Researcher: The surface this antibody Fv covers is a mostly helical stretch of TrbK, a conjugative transfer region protein from Martelella.

The target sequence is: MALLAALGLSACVSSPDEPIVITKLVKPVLPSEARKRCAAPSALPDDRGLSEAEVTSLWGTDRLNLRTCETRRAGAVNAVDAAPETMEADHGY

The starting Fv is: VH: EVQLVQSGAEVKKPGESLRISCKGSGYDFSAFIISWVRQMPGKGLEWMGRIPIDISITNYSPSFQGHVTLSADKSISTAYLQWSSLKASDTAIYYCARINPISGLGFDSWGQGTLVTVSS VL: DIQMTQSPSSLSASVGDRVTITCRASQSIRIWLNWYQQKPGKAPKLLIYAADKLQSGVPSRFSGRLSGTDFTLTISSLQPEDFATYYCQQNYNLPYTFGQGTKVEIK

This is the structural model for those sequences.
Amino acid sequence: MALLAALGLSACVSSPDEPIVITKLVKPVLPSEARKRCAAPSALPDDRGLSEAEVTSLWGTDRLNLRTCETRRAGAVNAVDAAPETMEADHGY
Amino acid sequence: EVQLVQSGAEVKKPGESLRISCKGSGYDFSAFIISWVRQMPGKGLEWMGRIPIDISITNYSPSFQGHVTLSADKSISTAYLQWSSLKASDTAIYYCARINPISGLGFDSWGQGTLVTVSS
Amino acid sequence: DIQMTQSPSSLSASVGDRVTITCRASQSIRIWLNWYQQKPGKAPKLLIYAADKLQSGVPSRFSGRLSGTDFTLTISSLQPEDFATYYCQQNYNLPYTFGQGTKVEIK
């Protein structure tokens, strides 16, 4: 019983014709927009208070720029998440 | 392209409620402020109020405070102007406009207008 | 509230004329003034923001100027498409307010 099981199983495990698989790390490609820096915060006057117009304009500008920058950040993350971690390379290269 | 598309013309009677809509496209709707402007027949422009889309802080002109309500649904890029009880003096064209904080708070894009007629 | 007083209420002009419209604020609004053009049956269109800055896509014949609380819109050479009503609007403080309008008509 043990002699037949050992011979049969060992011969089937090492097939000589199996291809060699080469694994390659993938570098994600980022959208060009995702490479742009976030805008700096709006400058504030340091020698007076802000008018209602200035508060609305500066606050609104900074919020718009922050949302633009979040879109860029999300684009970068999505590009990384969509890329395969590895893939098989072509043989004979 | 930045676009604001308003709901169609309305004919109402005094005392009725109404909600009209303004749908934005071609830009990040939630990042901007929507303003509403009334134009009575043969008259000039009157500012009614503004709503920043992503927060619940709304400012009204004193002339409209308590008479109209501004609201928004950012999941469908839409702002609303609403009356709980219309008056005959509410007969006018109503515009929505986007306030651009980068361009000096200019109203740089306008809807086509919604004609509201209130007649007894 | 800040009152915006436009003058004149209307004017007649010919193609090629230089047209000037004045708007006065009842108090200082610094640079926070916009100019709009409105043609009959159409929505207003922003021409000038922050007193003197030309909106994108607006022809360079339009210009804005300020001196204290006096603001001017100038059309250097009137074109057929410029016959419209013009409004100034302050956005310095709430409530935002418009001038009463200036109608520019064909002579």
């Amino acid at each position: 019983m043990a002699l037949l099981a050992a011979l049969g199983l060992s011969a089937c495990v090492s097939s000589p014709d199996e291809p060699i698989v080469i694994t390659k790390l993938v570098k994600p490609v980022l959208p060009s927009e995702a490479r742009k820096r976030c805008a700096a915060p709006s400058a504030l006057p340091d020698d007076r208070g802000l008018s209602e117009a200035e508060v609305t304009s500066l606050w609104g500008t900074d919020r718009l720029n922050l949302r633009t920058c979040e879109t860029r950040r999300a684009g970068a993350v999505n590009a990384v998440d969509a890329a395969p971690e590895t893939m098989e390379a072509d043989h004979g290269y | 392209e930045v676009q604001l598309v308003q709901s169609g013309a309305e004919v109402k009677k005094p005392g009725e409620s109404l909600r009209i809509s303004c749908k934005g496209s071609g830009y990040d709707f939630s990042a901007f402020i929507i303003s509403w402007v009334r134009q009575m027949p043969g008259k000039g422009l009157e500012w009614m109020g503004r709503i920043p889309i992503d927060i619940s802080i709304t400012n009204y002109s004193p002339s409209f405070q308590g008479h109209v309500t501004l609201s928004a649904d950012k999941s469908i890029s839409t702002a609303y102007l609403q009356w709980s009880s219309l008056k005959a003096s509410d007969t006018a064209i109503y515009y929505c406009a986007r306030i651009n904080p980068i361009s000096g708070l200019g109203f740089d894009s306008w809807g086509q207008g919604t004609l509201v007629t209130v007649s007894s | 509230d800040i009152q915006m007083t436009q003058s004149p209420s209307s004017l007649s002009a010919s193609v090629g004329d230089r047209v000037t419209i004045t708007c006065r604020a009842s108090q200082s609004i610094r640079i926070w003034l916009n100019w709009y053009q409105q043609k009959p049956g159409k929505a207003p269109k922003l021409l000038i923001y922050a007193a003197d800055k030309l909106q994108s896509g607006v022809p360079s014949r339009f210009s804005g100027r300020l001196s204290g609380t006096d603001f001017t819109l100038t059309i250097s050479s009137l074109q057929p498409e410029d016959f419209a009503t013009y409004y100034c609007q302050q956005n310095y403080n709430l409530p935002y307010t418009f001038g009463q309008g200036t109608k520019v008509e064909i002579k």

Modeller: That stretch runs from acidic E52 and E54, past W59 and L64, to basic R63 and R67. Numbering is sequential along each chain. Every structure and binding effect discussed here is computed, not measured. We compare each design with the best so far, called the reference.

Researcher: Do heavy-chain P101F, I102E and L105G with light-chain Y96F enhance affinity over the start?

Modeller: No, predicted affinity is greatly diminished. Originally, heavy-chain P101, I102 and L105 cover the target helix from A53 to L64, while light-chain Y96 only grazes it. The variant has no reliable pose, so lost hydrophobic packing is only an inference.

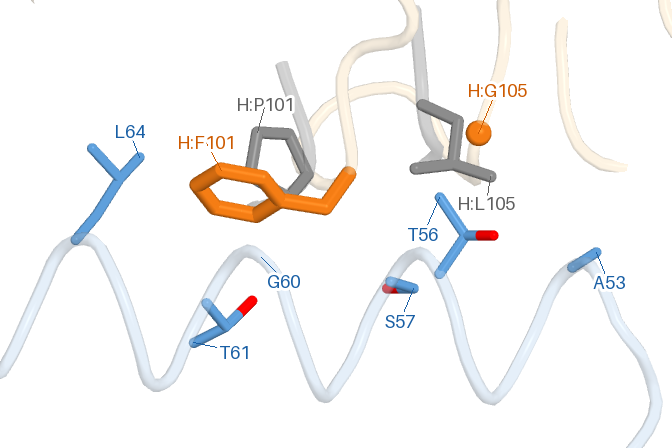
Heavy-chain P101F and L105G, with old side chains gray, new ones orange, and target residues, including A53, S57 and G60, blue. In every panel, a dashed line is a polar contact in that particular model; a bond that most other predictions lack is treated as absent in the text.

Researcher: Are heavy-chain F32Y, R50Y and P101I bad news for binding?

Modeller: Yes, the prediction is very bad news. In the reference, heavy-chain R50 forms a salt bridge with target E52 and hydrogen-bonds to T56. Tyrosine lacks that charge, which may matter, but the new contacts are uncertain.

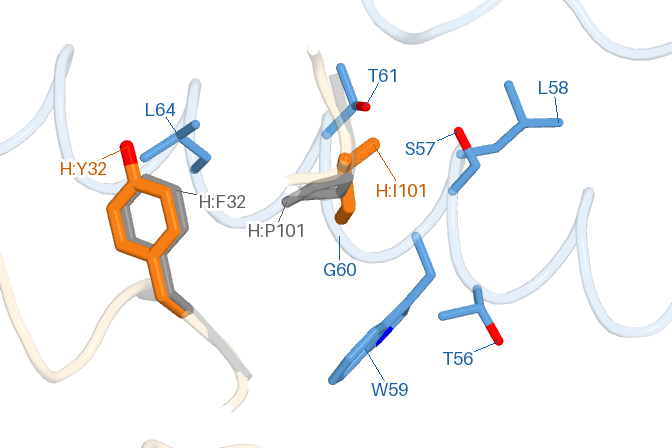
Heavy-chain P101I and F32Y, overlaid on the reference pose, near target S57, G60 and L64.

Researcher: Does heavy-chain D28W with light-chain R30Q, Y92N and L94Y lose affinity?

Modeller: Yes, much predicted affinity is lost. Heavy-chain D28 normally pairs with target R67, and light-chain R30 with target E54. Removing salt bridges at both ends plausibly hurts, though no dependable pose confirms it.

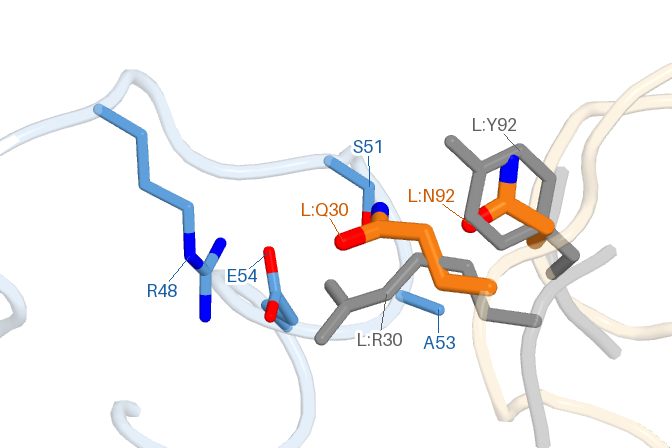
Light-chain Y92N and R30Q near target R48, S51, A53 and E54.

Researcher: Does heavy-chain D28K with light-chain N91L make a better binder?

Modeller: No, a poorer one is predicted, with uncertain placement. Lysine may repel target R67, which aspartate attracts. Light-chain N91 only brushes target E52 and A53, but its replacement could also contribute.

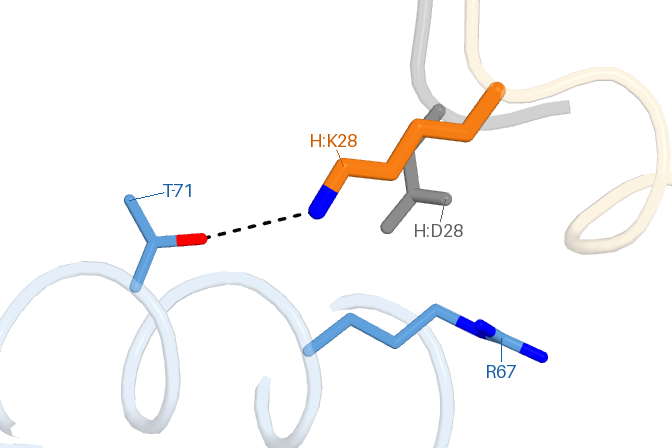
Heavy-chain D28K near target R67 and T71.

Researcher: Is affinity enhanced by heavy-chain D28N and P52I with light-chain R30K?

Modeller: No, computed affinity is comparable, so the reference stays. The salt bridges to target R67 and E54 disappear, but asparagine still rests against R67 and isoleucine newly meets target W59. Added packing may offset the lost charge pairs.

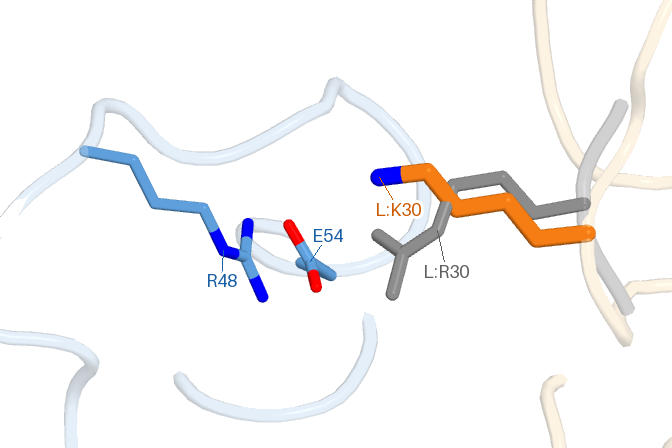
Light-chain R30K near target R48 and E54.

Researcher: Do heavy-chain A31V and P101F harm binding?

Modeller: No, they are predicted neither to harm nor to help, and are not kept. Valine extends alanine's contact with target L64 to R63 and R67. Phenylalanine retains the backbone hydrogen bond to target S57, while heavy-chain I102 leaves target L64. Gains and losses may cancel.

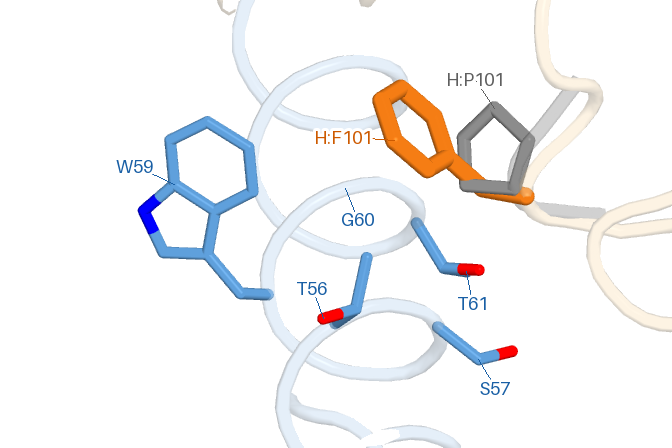
Heavy-chain P101F near target S57, W59 and G60.

Researcher: Do heavy-chain A31I and P52Y cost affinity?

Modeller: No, this design gains predicted affinity and becomes the reference. Isoleucine reaches beyond target L64 to R63 and R67, whose long stems offer nonpolar surface. Where proline has no steady contact, tyrosine lies against target W59 and hydrogen-bonds to T56. Both plausibly fill space, though neither is tested alone.

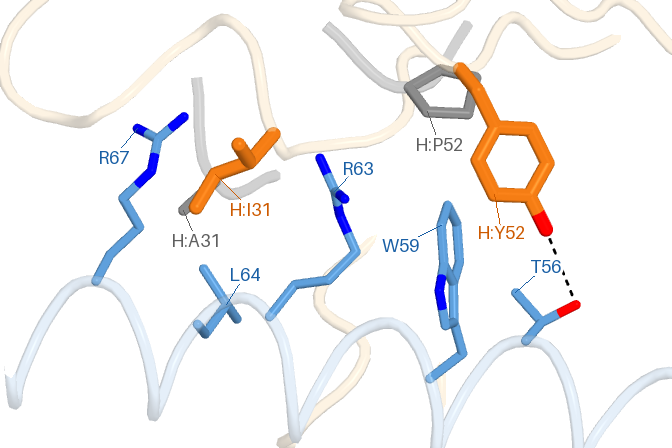
Heavy-chain A31I and P52Y near target T56, W59, R63, L64 and R67.

Researcher: Is heavy-chain S30T with light-chain N93D a better binder?

Modeller: No, it is modelled as on par and is set aside. Threonine, like serine, hardly reaches target R67. Aspartate puts a like charge near target E52, with no evident net penalty.

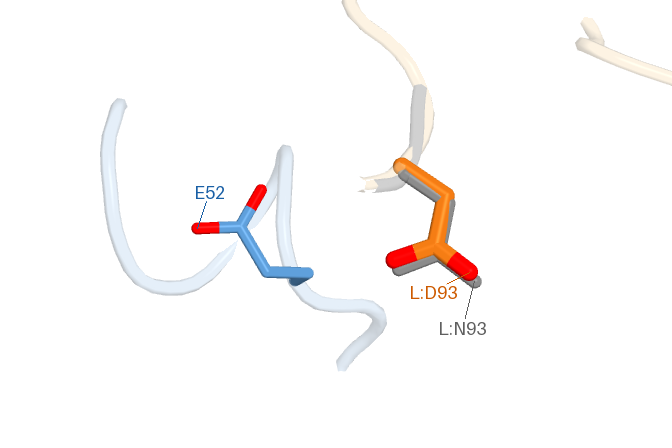
Light-chain N93D near target E52.

Researcher: Do heavy-chain S30M, F32Y and P101L enhance affinity?

Modeller: No, expected affinity is diminished. The first two substitutions leave their contacts much as before. Leucine keeps target G60 but gives up proline's backbone hydrogen bond to S57 and its other packing, a likely source of the decline.

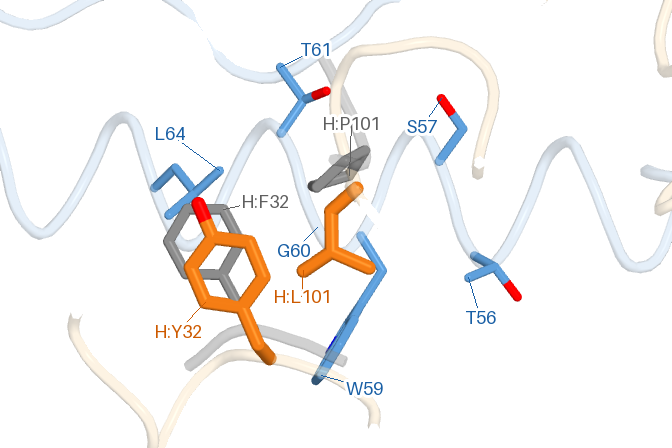
Heavy-chain P101L and F32Y near target S57, G60 and L64.

Researcher: Are heavy-chain S30A and I31D bad for binding?

Modeller: Yes, predicted binding suffers. Alanine has no steady contact. Aspartate gains a salt bridge to target R67, but heavy-chain D28 loses its own, and isoleucine's contact with target R63 goes. The design seems to sacrifice packing merely to relocate a charge pair.

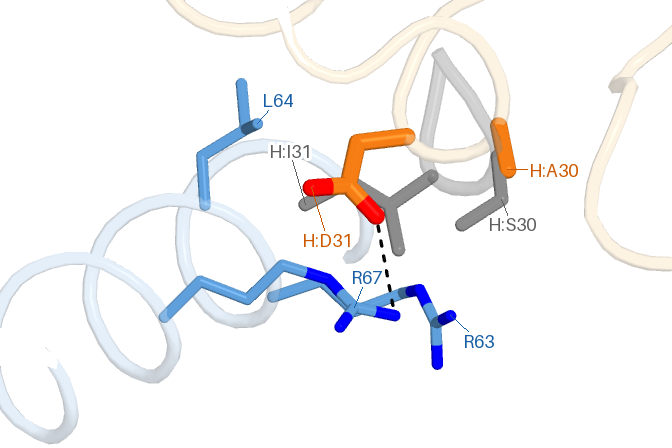
Heavy-chain I31D and S30A near target R63, L64 and R67.

Researcher: Is affinity lost with heavy-chain I31V, D54Q and I55F plus light-chain R30K?

Modeller: Yes, computed affinity falls. In the reference, heavy-chain D54 pairs with target R63 and heavy-chain I55 leans on target W59. Neutralizing one and enlarging the other might spoil that fit, but the variant cannot be placed reliably.

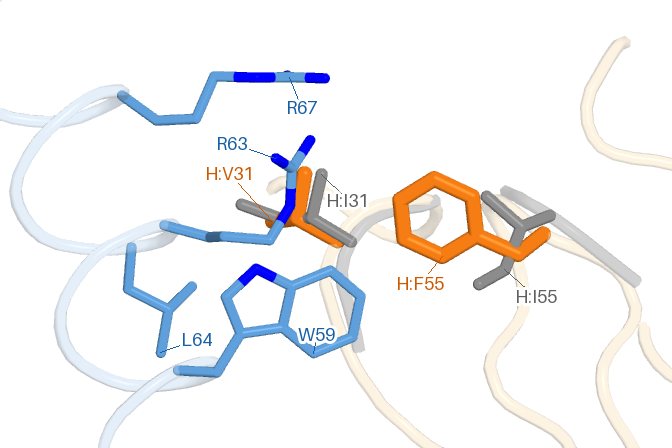
Heavy-chain I31V and I55F near target W59, R63, L64 and R67.

Researcher: Do heavy-chain I31E and P101Q give a better binder?

Modeller: No, a poorer one is expected. Polar side chains replace nonpolar ones that both meet target L64. Weaker packing is a reasonable guess, with no trustworthy pose to check it.

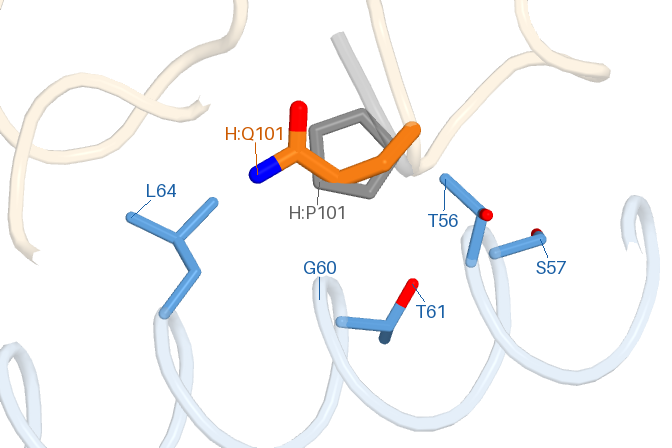
Heavy-chain P101Q near target S57, G60 and L64.

Researcher: Does affinity rise with heavy-chain P101T and L105N plus light-chain N93R?

Modeller: No, modelled affinity drops. Threonine and asparagine hydrogen-bond to the target backbone at T61 and A53 respectively, while arginine finds no steady partner. However, the backbone bonds from heavy-chain 101 to target S57 and light-chain Y92 to target A53 vanish. The new bonds apparently fail to compensate.

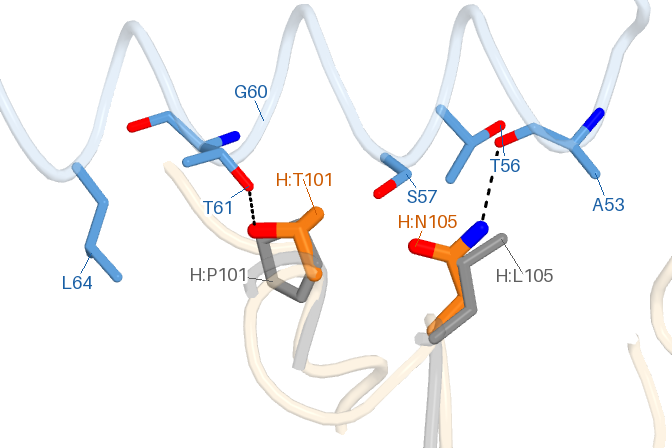
Heavy-chain P101T and L105N near target A53, S57 and T61.

Researcher: Are heavy-chain P101F and I102Q with light-chain L94M bad news?

Modeller: No, they are good news for predicted binding, and this becomes the reference. Phenylalanine lies over target T56 and G60, where glycine may leave room for a ring, and preserves the S57 bond. Glutamine keeps target T61 but releases L64, and methionine still meets E52. Heavy-chain S30 gains a hydrogen bond to target R67, and heavy-chain Y52 switches its bond from target T56 to R63. No single substitution can take the credit.

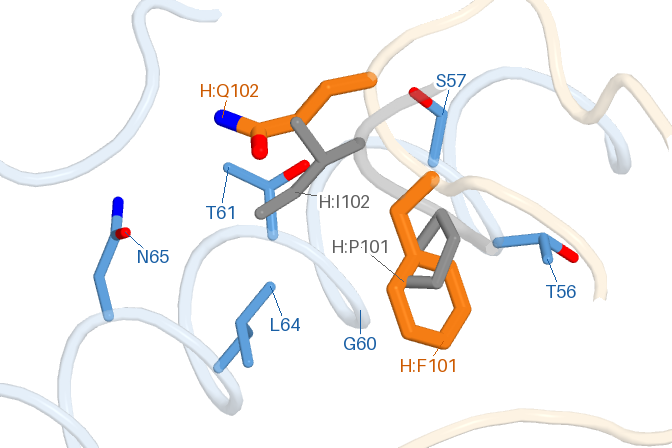
Heavy-chain P101F and I102Q near target T56, S57, G60 and T61.

Researcher: Does heavy-chain F32Y with light-chain Y92D bind better than that?

Modeller: No, they are predicted to be on par, so the reference stands. The new tyrosine still covers target L64. Aspartate loses the old ring's contact with target S51 but retains the bond to A53, which uses only backbone atoms.

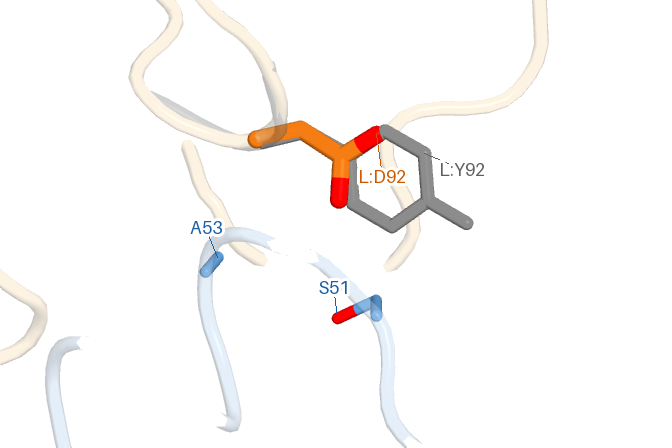
Light-chain Y92D near target S51 and A53.

Researcher: Do heavy-chain I33G and L105R with light-chain N91R and N93I make a stronger binder?

Modeller: No, a far weaker one is predicted, without a credible pose. Heavy-chain L105 normally sits against target A53, T56 and S57, while the other three only skim the target. Crowding arginines near A53 could bury uncompensated charge.

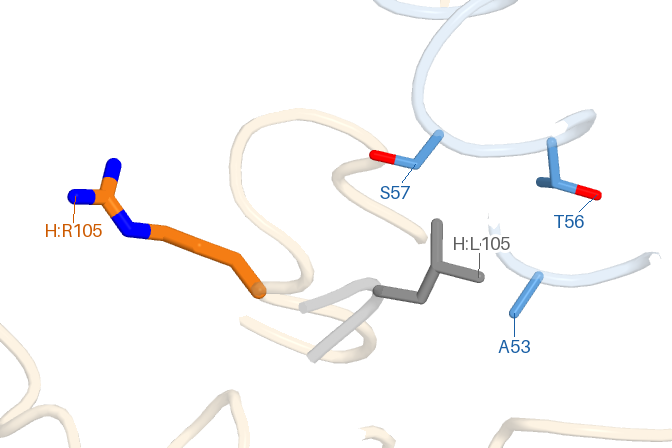
Heavy-chain L105R, overlaid on the reference pose, near target A53, T56 and S57.

Researcher: Do light-chain W32V, Y92K and M94N enhance affinity?

Modeller: No, computed affinity is sharply diminished. Tryptophan spans target A53, E54 and S57, whereas valine reaches only A53. Lysine loses the backbone bond to target A53, and asparagine scarcely meets E52. The light-chain grip seems to loosen, and some heavy-chain contacts go too.

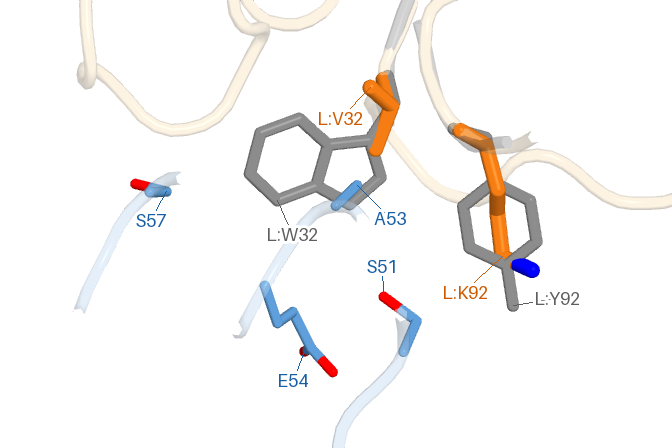
Light-chain W32V and Y92K near target S51, A53, E54 and S57.

Researcher: Do heavy-chain F32Y and S103L with light-chain I31N and Y92D hurt binding?

Modeller: No, predicted binding improves, making this the reference. Heavy-chain Y32 keeps target L64, and light-chain D92 keeps the bond to target A53. That pair is neutral by itself, which points to heavy-chain S103L or light-chain I31N, perhaps in combination with the others. Neither position steadily touches the target before or after, so contacts do not explain the gain.

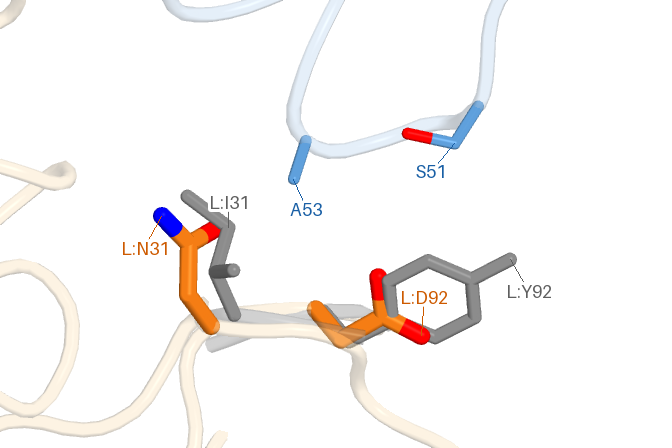
Light-chain Y92D and I31N, shown with target S51 and A53.

Researcher: Which design is best overall?

Modeller: This last one, predicted to bind far better than the start, with a moderately confident interface. It carries heavy-chain A31I, F32Y, P52Y, P101F, I102Q and S103L, plus light-chain I31N, Y92D and L94M.

Its sequence is: VH: EVQLVQSGAEVKKPGESLRISCKGSGYDFSIYIISWVRQMPGKGLEWMGRIYIDISITNYSPSFQGHVTLSADKSISTAYLQWSSLKASDTAIYYCARINFQLGLGFDSWGQGTLVTVSS VL: DIQMTQSPSSLSASVGDRVTITCRASQSIRNWLNWYQQKPGKAPKLLIYAADKLQSGVPSRFSGRLSGTDFTLTISSLQPEDFATYYCQQNDNMPYTFGQGTKVEIK

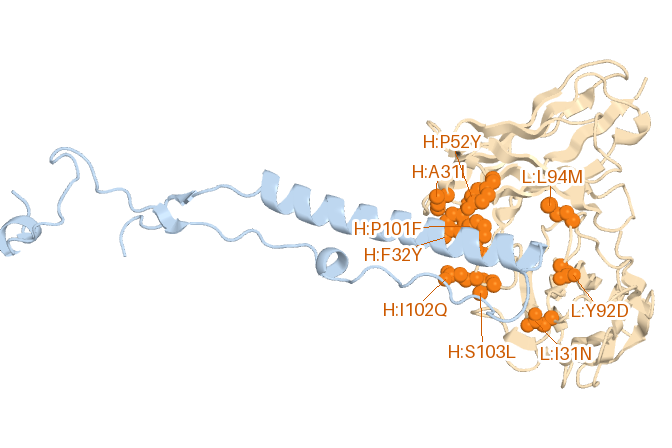
The final complex, with the target pale blue, the binder pale orange and substituted side chains as orange spheres.

Researcher: What does this target want from a binder?

Modeller: The predictions favor packing along the helix, flanked by complementary charges. At the basic end, that means a branched hydrophobe at heavy-chain 31 and an aromatic at 32 against target L64, with heavy-chain D28 and D54 facing the arginines. Heavy-chain Y52 and I55 cover target W59, and heavy-chain F101 and L105 cover the middle. At the acidic end, the favored designs keep the broad ring of light-chain W32, a nonpolar side chain at light-chain 94, and arginines at light-chain 30 and heavy-chain 50.

They also preserve the backbone bonds from heavy-chain 101 to target S57 and light-chain 92 to target A53. The predictions discourage acids at heavy-chain 31, positive charge at heavy-chain 28, replacing heavy-chain L105 with glycine or polar residues, and shrinking light-chain W32. Each warning comes from combined substitutions, so each remains an inference.